# Substitutions in a nanobody directed at a DUF6881 protein

The starting design is a 126-residue nanobody (VHH) that rests all three of its CDR loops on a DUF6881 domain-containing protein from Actinomycetes. Every structure here, like every gain, loss or neutral effect, is a computational estimate rather than a measurement.

Target sequence: MTTRYYQRVRWLHDDPDDPVLLWAEVVDGWEVRKVDEFVDGHLVWADGEKESESTVLGTAPVPAPEEIAQKPQFLIKLVDRETFERVWQRALASGK

Starting design: EVQLLESGGGEVQPGGSLRLSCAASGFLFLIVGLSWYRQAPGKQREWVSTIFSRDKTDYAESVKGRFTISRDNAKNTLYLQMSSLRAEDTAVYYCAALKPGRGRGSARIPDALSYWGQGTLVTVKP

A model of the two together, with the target as the first chain:
């Protein structure tokens, strides 16, 4: 069986070099596409075959949404495919 | 919290081989790359190799063809297989982890790495 879901994780921190929103398409526990969004609004992306030079896919299985939700530095929301696809297309359009 | 623990260091003759391990544990959500670095006496830490998702790998020119980075996802363990060892490979070897939003090139910048192990000593004897 294949499980597929889309998530947006807000990462609470004060480091301008780290992304503030982590968007992911998760399939069978692994990231297959991601968009990282920074405080200044720029986007970087990866799909496992290609990536913008500013990011790559995660190297470990994605924790369950409930596990992520337990961490005080993260605010997670599951999103639908259409929401993820809009962000993905914005990232691709940014020239990366 | 991510914790990294290296093992497998030791003494070896020139031309010999050694395999290092790095056990990664804790909350690995933010990890997008795993690197080996090394530090010889009196020198700055030097990037050796990095592995990313889908087993994409990069190597420093000084080790290319002699060292192989790999991983075992089931064990959350990173490996460095070293062969054709030389005296200049003598160093403390460190495992380090890269946070998200950082490109492949950031793995070569020590200040971009968020998590470090304690190191394991490799000595290539004369």
């Amino acid at each position: 069986m294949t499980t597929r879901y889309y998530q947006r994780v807000r990462w609470l921190h004060d480091d301008p070099d780290d992304p503030v929103l982590l968007w992911a398409e998760v399939v069978d526990g692994w990231e297959v596409r991601k968009v990282d969004e920074f405080v200044d609004g720029h986007l970087v992306w990866a799909d496992g075959e290609k990536e913008s030079e500013s990011t790559v896919l995660g190297t470990a299985p994605v924790p369950a949404p409930e596990e992520i939700a337990q961490k005080p530095q993260f605010l997670i929301k599951l999103v639908d495919r259409e929401t993820f696809e809009r962000v993905w297309q914005r990232a691709l359009a940014s020239g990366k | 919290e991510v914790q990294l623990l290296e093992s497998g260091g030791g003494e070896v003759q020139p031309g010999g081989s050694l395999r290092l391990s790095c056990a990664a544990s804790g909350f690995l959500f933010l990890i997008v790359g795993l690197s080996w670095y090394r530090q010889a006496p009196g020198k700055q830490r030097e990037w050796v190799s990095t592995i990313f998702s889908r087993d994409k790998t990069d190597y420093a020119e000084s080790v290319k063809g002699r060292f192989t980075i790999s991983r075992d996802n089931a064990k959350n363990t990173l490996y460095l297989q070293m062969s054709s060892l030389r005296a200049e490979d003598t160093a403390v070897y460190y495992c380090a982890a890269l946070k998200p939003g950082r490109g492949r090139g950031s793995a070569r910048i020590p200040d971009a790495l968020s998590y470090w192990g304690q190191g394991t000593l490799v000595t290539v004897k004369p």

Numbering runs sequentially along each chain, without an antibody scheme. In CDR1, Phe27, Phe29 and Leu30 cover a hydrophobic target patch that includes Trp11, Pro63 and Phe74. Binder Ile31 and Val32, with Phe52 and Ser53 of CDR2, line the target loop from Val56 to Thr59. CDR3 reaches the target's Asp18, Asp36 and Ser54. Each variant is made from, and compared with, the best design so far, called the current lead.

## I31N and R54Y

Binder Ile31 hydrogen-bonds through its backbone to target Thr59, while binder Arg54 lies against target Gly48. The I31N, R54Y variant is predicted to engage the target far less strongly than the starting design. No reliable binding arrangement emerges, so the contacts cannot show which substitution is responsible.

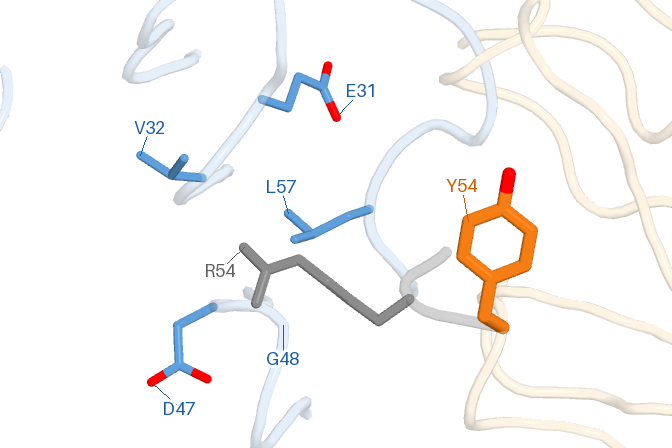
R54Y laid onto the earlier pose near target Glu31, Asp47, Gly48 and Leu57, with the old side chain gray, the new one orange and target residues blue. The close-ups each come from a single predicted structure, whose polar contacts are dashed; the discussion ignores those that don't recur across predictions.

## V32S and G103H

Binder Val32 sits against target Val56, Leu57 and Gly58, and binder Gly103 shares a backbone hydrogen bond with target Ser54. With V32S and G103H, the predicted interaction benefits, and this variant becomes the current lead. Both new residues only graze the target, but binder Arg102 gains hydrogen bonds to target Asp17 and Thr55. The benefit may therefore be indirect, arising from how CDR3 settles.

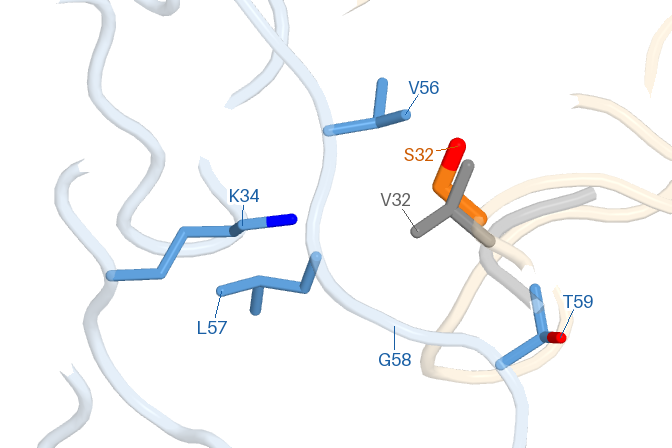
V32S beside target Lys34 and the Val56 to Thr59 segment.

## F52L

Binder Phe52 rests on target Val56, and F52L exchanges its ring for a smaller, branched side chain. The computed verdict is strongly detrimental. The variant cannot be placed on the target with confidence, which suggests that hydrophobicity alone is insufficient here and that the ring's size or shape matters.

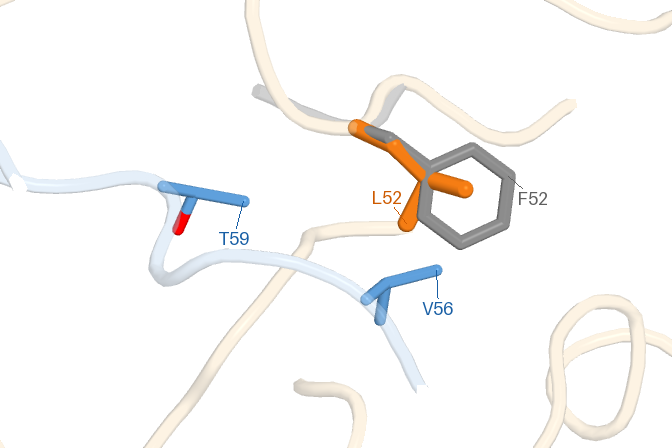
F52L laid onto the earlier pose beside target Val56 and Thr59.

## I31Y and G101S

Binder Ile31 and Gly101 both hydrogen-bond through their backbones, to target Thr59 and Asp36 respectively. The I31Y, G101S variant is expected to bind far less strongly than the current lead. Its position on the target is uncertain. Either larger side chain might prevent the close approach that a backbone bond requires.

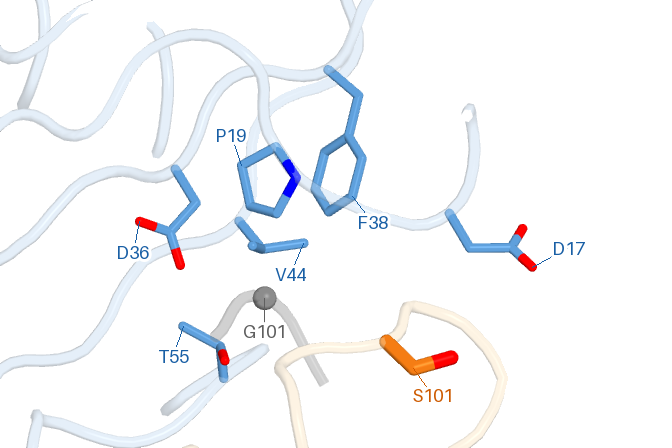
G101S laid onto the earlier pose near target Pro19, Asp36, Phe38 and Thr55.

## F27H and K56S

In the current lead, Phe27 touches target Lys71, and binder Lys56 hydrogen-bonds to the backbone of target Gly48. With F27H and K56S, the modelled interaction suffers greatly. His27 contacts target Lys71 and Phe74 and hydrogen-bonds to Gln73, whereas binder Ser56 finds no stable partner. The cost could lie in a more polar ring at the hydrophobic patch, the lost CDR2 contact, or both.

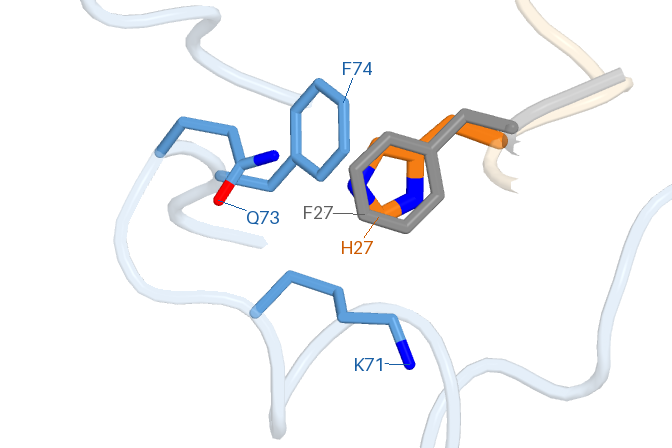
F27H with target Lys71, Gln73 and Phe74.

## G33W

Binder Gly33 only brushes target Thr59, and G33W puts the largest side chain where there was none. The prediction is strongly detrimental, with no dependable bound structure. There is probably too little room for an indole ring beside the target loop.

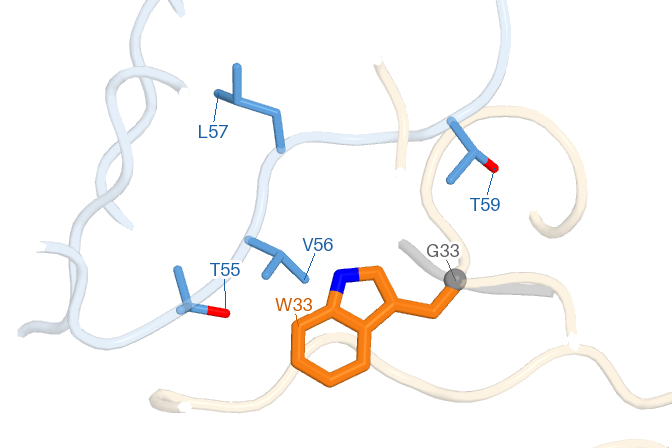
G33W laid onto the earlier pose near target Thr55, Val56, Leu57 and Thr59.

## K56D

K56D reverses the charge of binder Lys56, which bonds to the backbone of target Gly48. The variant is predicted to engage the target more strongly and becomes the current lead. Asp56 lies against target Lys50 and forms a salt bridge with it, while the binder's framework Arg71 gains a hydrogen bond to target Thr59. Offering that lysine an opposite charge is the likely source of the gain.

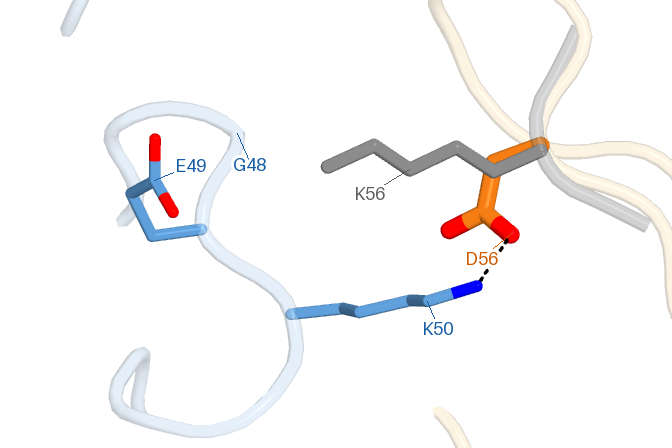
K56D beside target Gly48, Glu49 and Lys50.

## R102H and R104Q

Binder Arg102 forms a salt bridge with target Asp18 and hydrogen bonds with Asp17 and Thr55. Binder Arg104 sits against the like-charged target Lys50. With R102H and R104Q, the predicted interaction suffers severely, and no clear docking remains. Losing the arginine at the acidic loop plausibly outweighs any relief of repulsion, though the two effects are not separated.

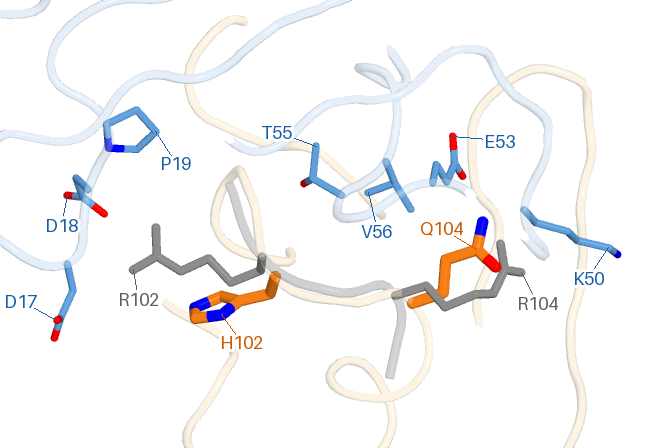
R102H and R104Q laid onto the earlier pose near target Asp17, Asp18, Lys50 and Glu53.

## L34I and F52Y

Binder Leu34 makes marginal contact with target Thr59, and binder Phe52 covers target Val56. The computed verdict on L34I with F52Y is strongly detrimental. Both local contacts persist, but binder Asp56 loses its salt bridge and Arg71 its hydrogen bond to target Thr59. The added hydroxyl or the altered branching may shift neighbouring residues.

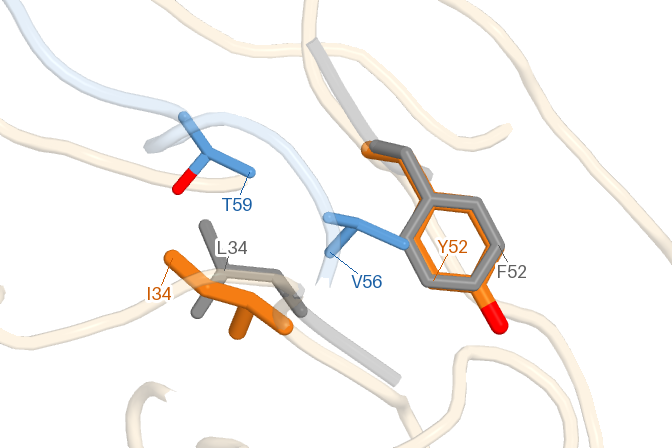
F52Y and L34I with target Val56 and Thr59.

## G101M

Binder Gly101 presents its backbone to target Asp36, and G101M adds a long hydrophobic side chain. This variant is modelled as binding far less strongly than the current lead. The nanobody adopts a different pose, with Met101 against target Trp11 and Phe74. The original arrangement apparently cannot accommodate methionine.

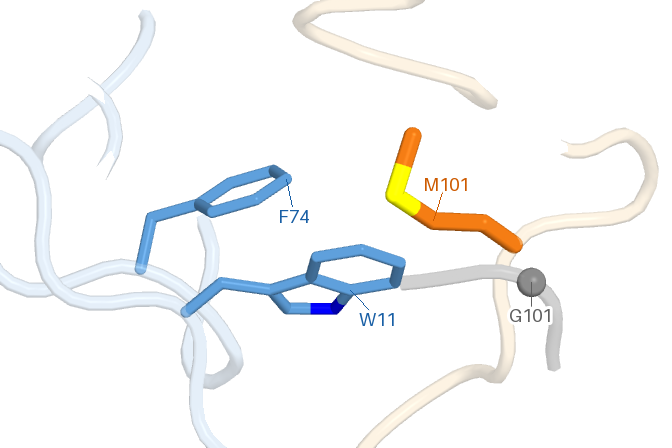
G101M near target Trp11 and Phe74, with the old binder laid onto the new pose.

## P100F and H103T

Binder Pro100 leans on target Trp11, while binder His103 skims target Ser54. With P100F and H103T, the computed interaction suffers greatly. Thr103 contacts that serine, but Phe100 lies against target Glu31, Lys34 and Gly58. Backbone bonds from CDR3 to target Asp36 and Thr55 disappear, as does the salt bridge to Lys50, despite a new one to Glu51. The bulky ring may displace the loop.

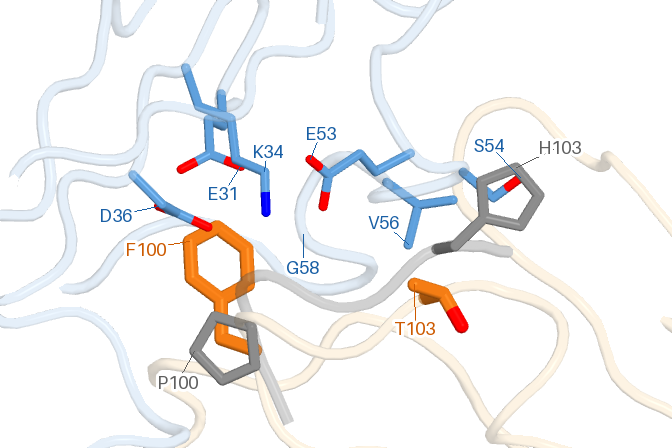
P100F and H103T with target Glu31, Lys34, Asp36, Ser54 and Gly58.

## P100L and R104Q

This pair replaces binder Pro100, next to target Trp11, and binder Arg104, next to target Lys50. The predicted effect is strongly detrimental. No trustworthy complex results, leaving the cause unresolved. Both variants containing R104Q fare badly, but neither tests it alone.

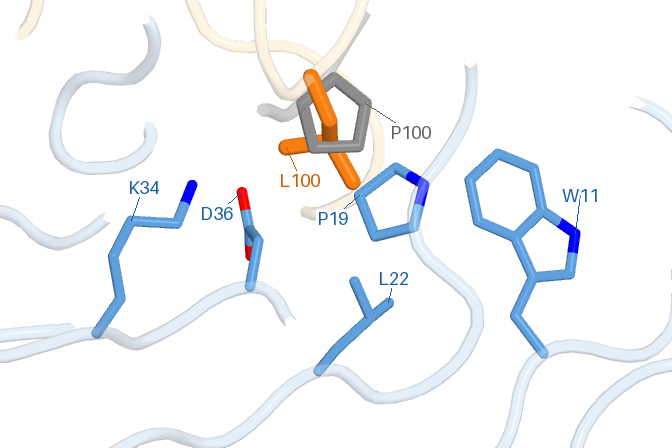
P100L near target Trp11, Leu22, Lys34 and Asp36.

## L30V and G101F

Binder Leu30 contacts target Trp11 and Phe74, and binder Gly101 bonds to target Asp36. The L30V, G101F variant is predicted to engage far less strongly than the current lead and has no well-defined placement. Crowding at position 101 would agree with G101M, although the shorter valine may also cover the aromatic patch less well.

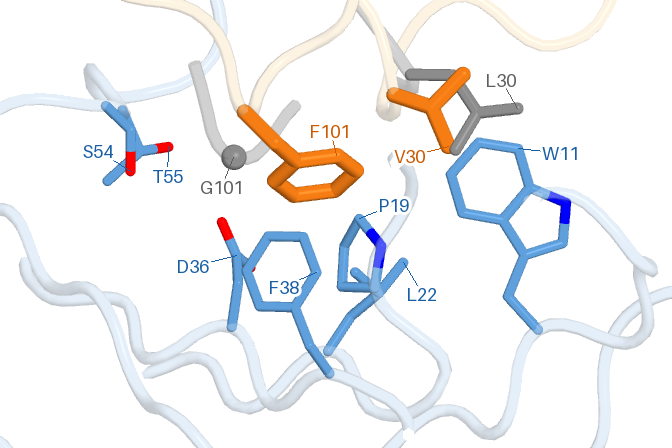
G101F and L30V near target Trp11, Leu22, Asp36 and Phe38.

## S53Y

Binder Ser53 touches target Leu57, and S53Y enlarges it considerably. The predicted interaction is essentially unaffected, so the current lead keeps serine. Tyr53 still meets Leu57, while the framework loses a hydrogen bond to target Thr59 and contact with Trp30. The site seems to have room for a ring without profiting from it.

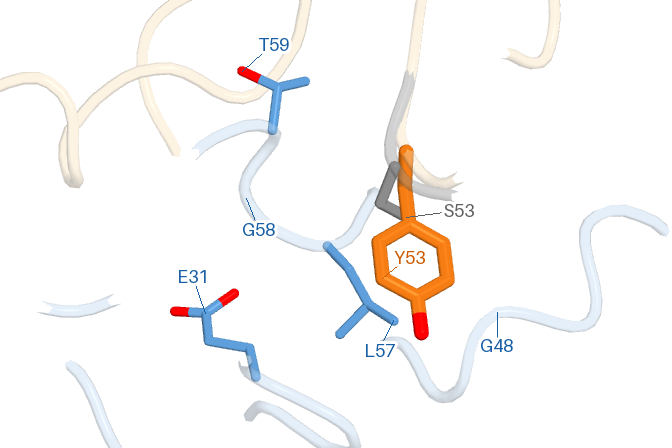
S53Y near target Glu31, Gly48, Leu57 and Thr59.

## S32V and P100T

S32V restores valine where binder Ser32 lightly meets target Val56 through Thr59, and P100T replaces the proline beside target Trp11. The computed verdict is beneficial, and both substitutions pass into the current lead. Val32 fits against target Val56 and Leu57. Binder Thr100 hydrogen-bonds to target Lys34 and Asp36, and binder Gly101 gains a backbone bond to target Thr55. A hydroxyl can both donate and accept hydrogen bonds, which probably suits that charged pair, but the restored packing may contribute too.

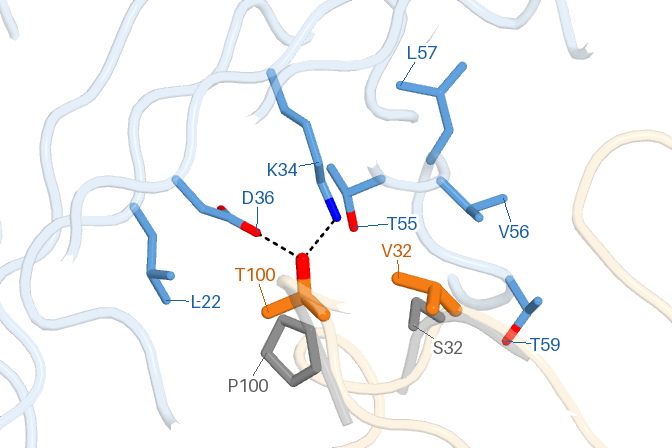
P100T and S32V with target Lys34, Asp36, Thr55, Val56 and Leu57.

## L34M and D56R

Binder Leu34 grazes target Thr59, and binder Asp56 pairs with target Lys50. The L34M, D56R variant is expected to bind far less strongly than the current lead. Met34 makes no consistent contact, and Arg56 bridges to target Glu51 instead. That bridge may be a poor replacement for the one to Lys50, although methionine could also disturb CDR1.

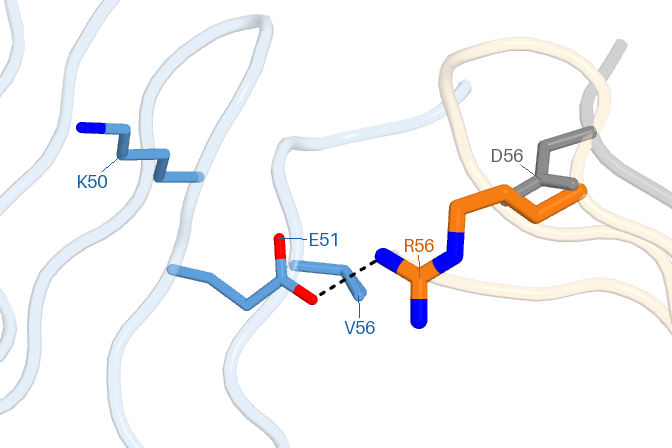
D56R with target Lys50, Glu51 and Val56.

## V32H

Binder Val32 lies on target Val56 and Leu57, and V32H introduces a larger, polar ring. The modelled interaction suffers greatly. His32 contacts target Lys34, Leu57 and Gly58 and hydrogen-bonds to the backbones of Val56 and Gly58. However, binder Lys99 and Thr100 lose their packing against target Asp18 and Asp36. The ring may gain its own contacts at the expense of CDR3's fit.

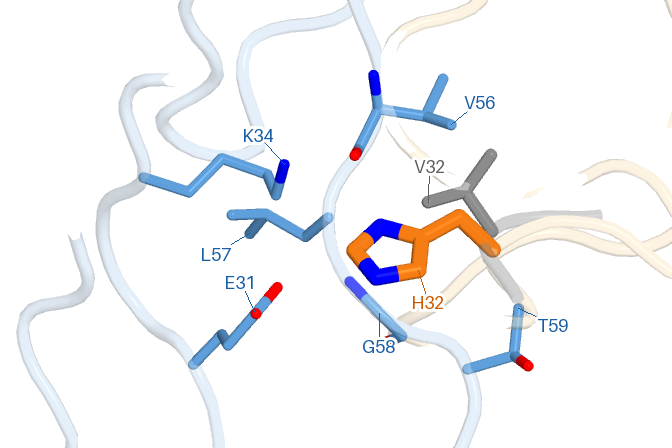
V32H among target Lys34, Val56, Leu57 and Gly58.

## L30F and G101T

Binder Leu30 rests on target Trp11 and Phe74, while binder Gly101 now bonds to both target Asp36 and Thr55. The prediction for L30F with G101T is strongly detrimental. Phe30 keeps both aromatic partners, but Thr101 loses the Asp36 bond, and binder Phe29 leaves target Phe74. A side chain at position 101 again appears disruptive, though the larger residue at position 30 may share the cost.

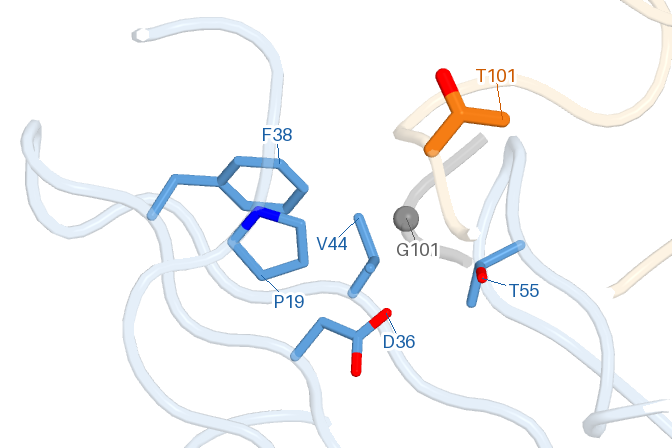
G101T near target Pro19, Asp36, Phe38 and Thr55.

## D56K and H103G

These substitutions restore starting residues in place of binder Asp56, paired with target Lys50, and binder His103, resting on target Ser54. The variant is predicted to engage less strongly than the current lead. Lys56 and Gly103 recover their hydrogen bonds to the backbones of target Gly48 and Ser54, but the Lys50 salt bridge is gone, as is binder Arg102's bond to target Asp17. Given the earlier K56D result, the lost bridge probably explains at least part of the decline.

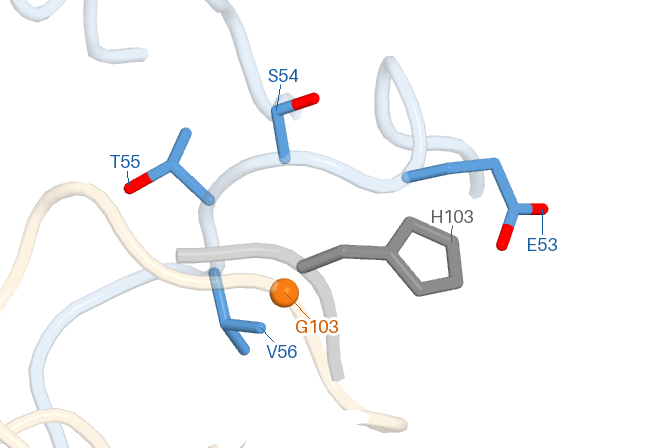
H103G beside target Glu53, Ser54, Thr55 and Val56.

## The final design

The best design is the lead produced by S32V and P100T. Because position 32 has returned to valine, it differs from the start only by K56D, P100T and G103H. It is predicted to bind far better than the starting design, and its interface is modelled with confidence.

Final design: EVQLLESGGGEVQPGGSLRLSCAASGFLFLIVGLSWYRQAPGKQREWVSTIFSRDDTDYAESVKGRFTISRDNAKNTLYLQMSSLRAEDTAVYYCAALKTGRHRGSARIPDALSYWGQGTLVTVKP

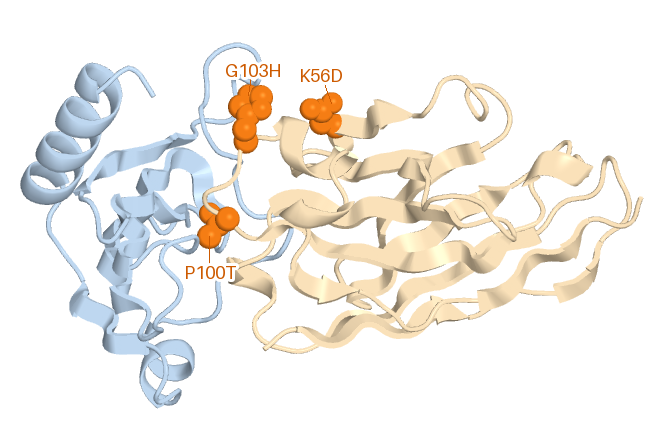
The final complex, with the target pale blue, the binder pale orange and the side chains changed by K56D, P100T and G103H as orange spheres.

## What this target wants from a binder

The predictions favor a hydrophobic face flanked by well-matched polar groups. Binder Phe27, Phe29 and Leu30 cover the patch around target Phe74, and the backbone of binder Ile31 pairs with target Thr59. Against target Val56, the binder does best with phenylalanine at position 52 and a compact residue, such as valine, at 32. Position 53 accepts either serine or tyrosine.

Among polar contacts, the clearest preference is for aspartate at binder position 56, facing target Lys50. The favored CDR3 has threonine at 100 for target Lys34 and Asp36, glycine at 101 for close backbone bonding, and positive side chains at 99 and 102 for target Asp18. It also carries His103 against target Ser54 and Arg104 bridging to target Glu53. Of these CDR3 positions, only 101 is tested alone.

The predictions argue against bulk at binder positions 32, 33 and 101, against leucine at 52 and, less certainly, against large hydrophobic residues at 100 or removal of Arg102 and Arg104. They favor new contacts that leave the fit of the neighbouring loops intact.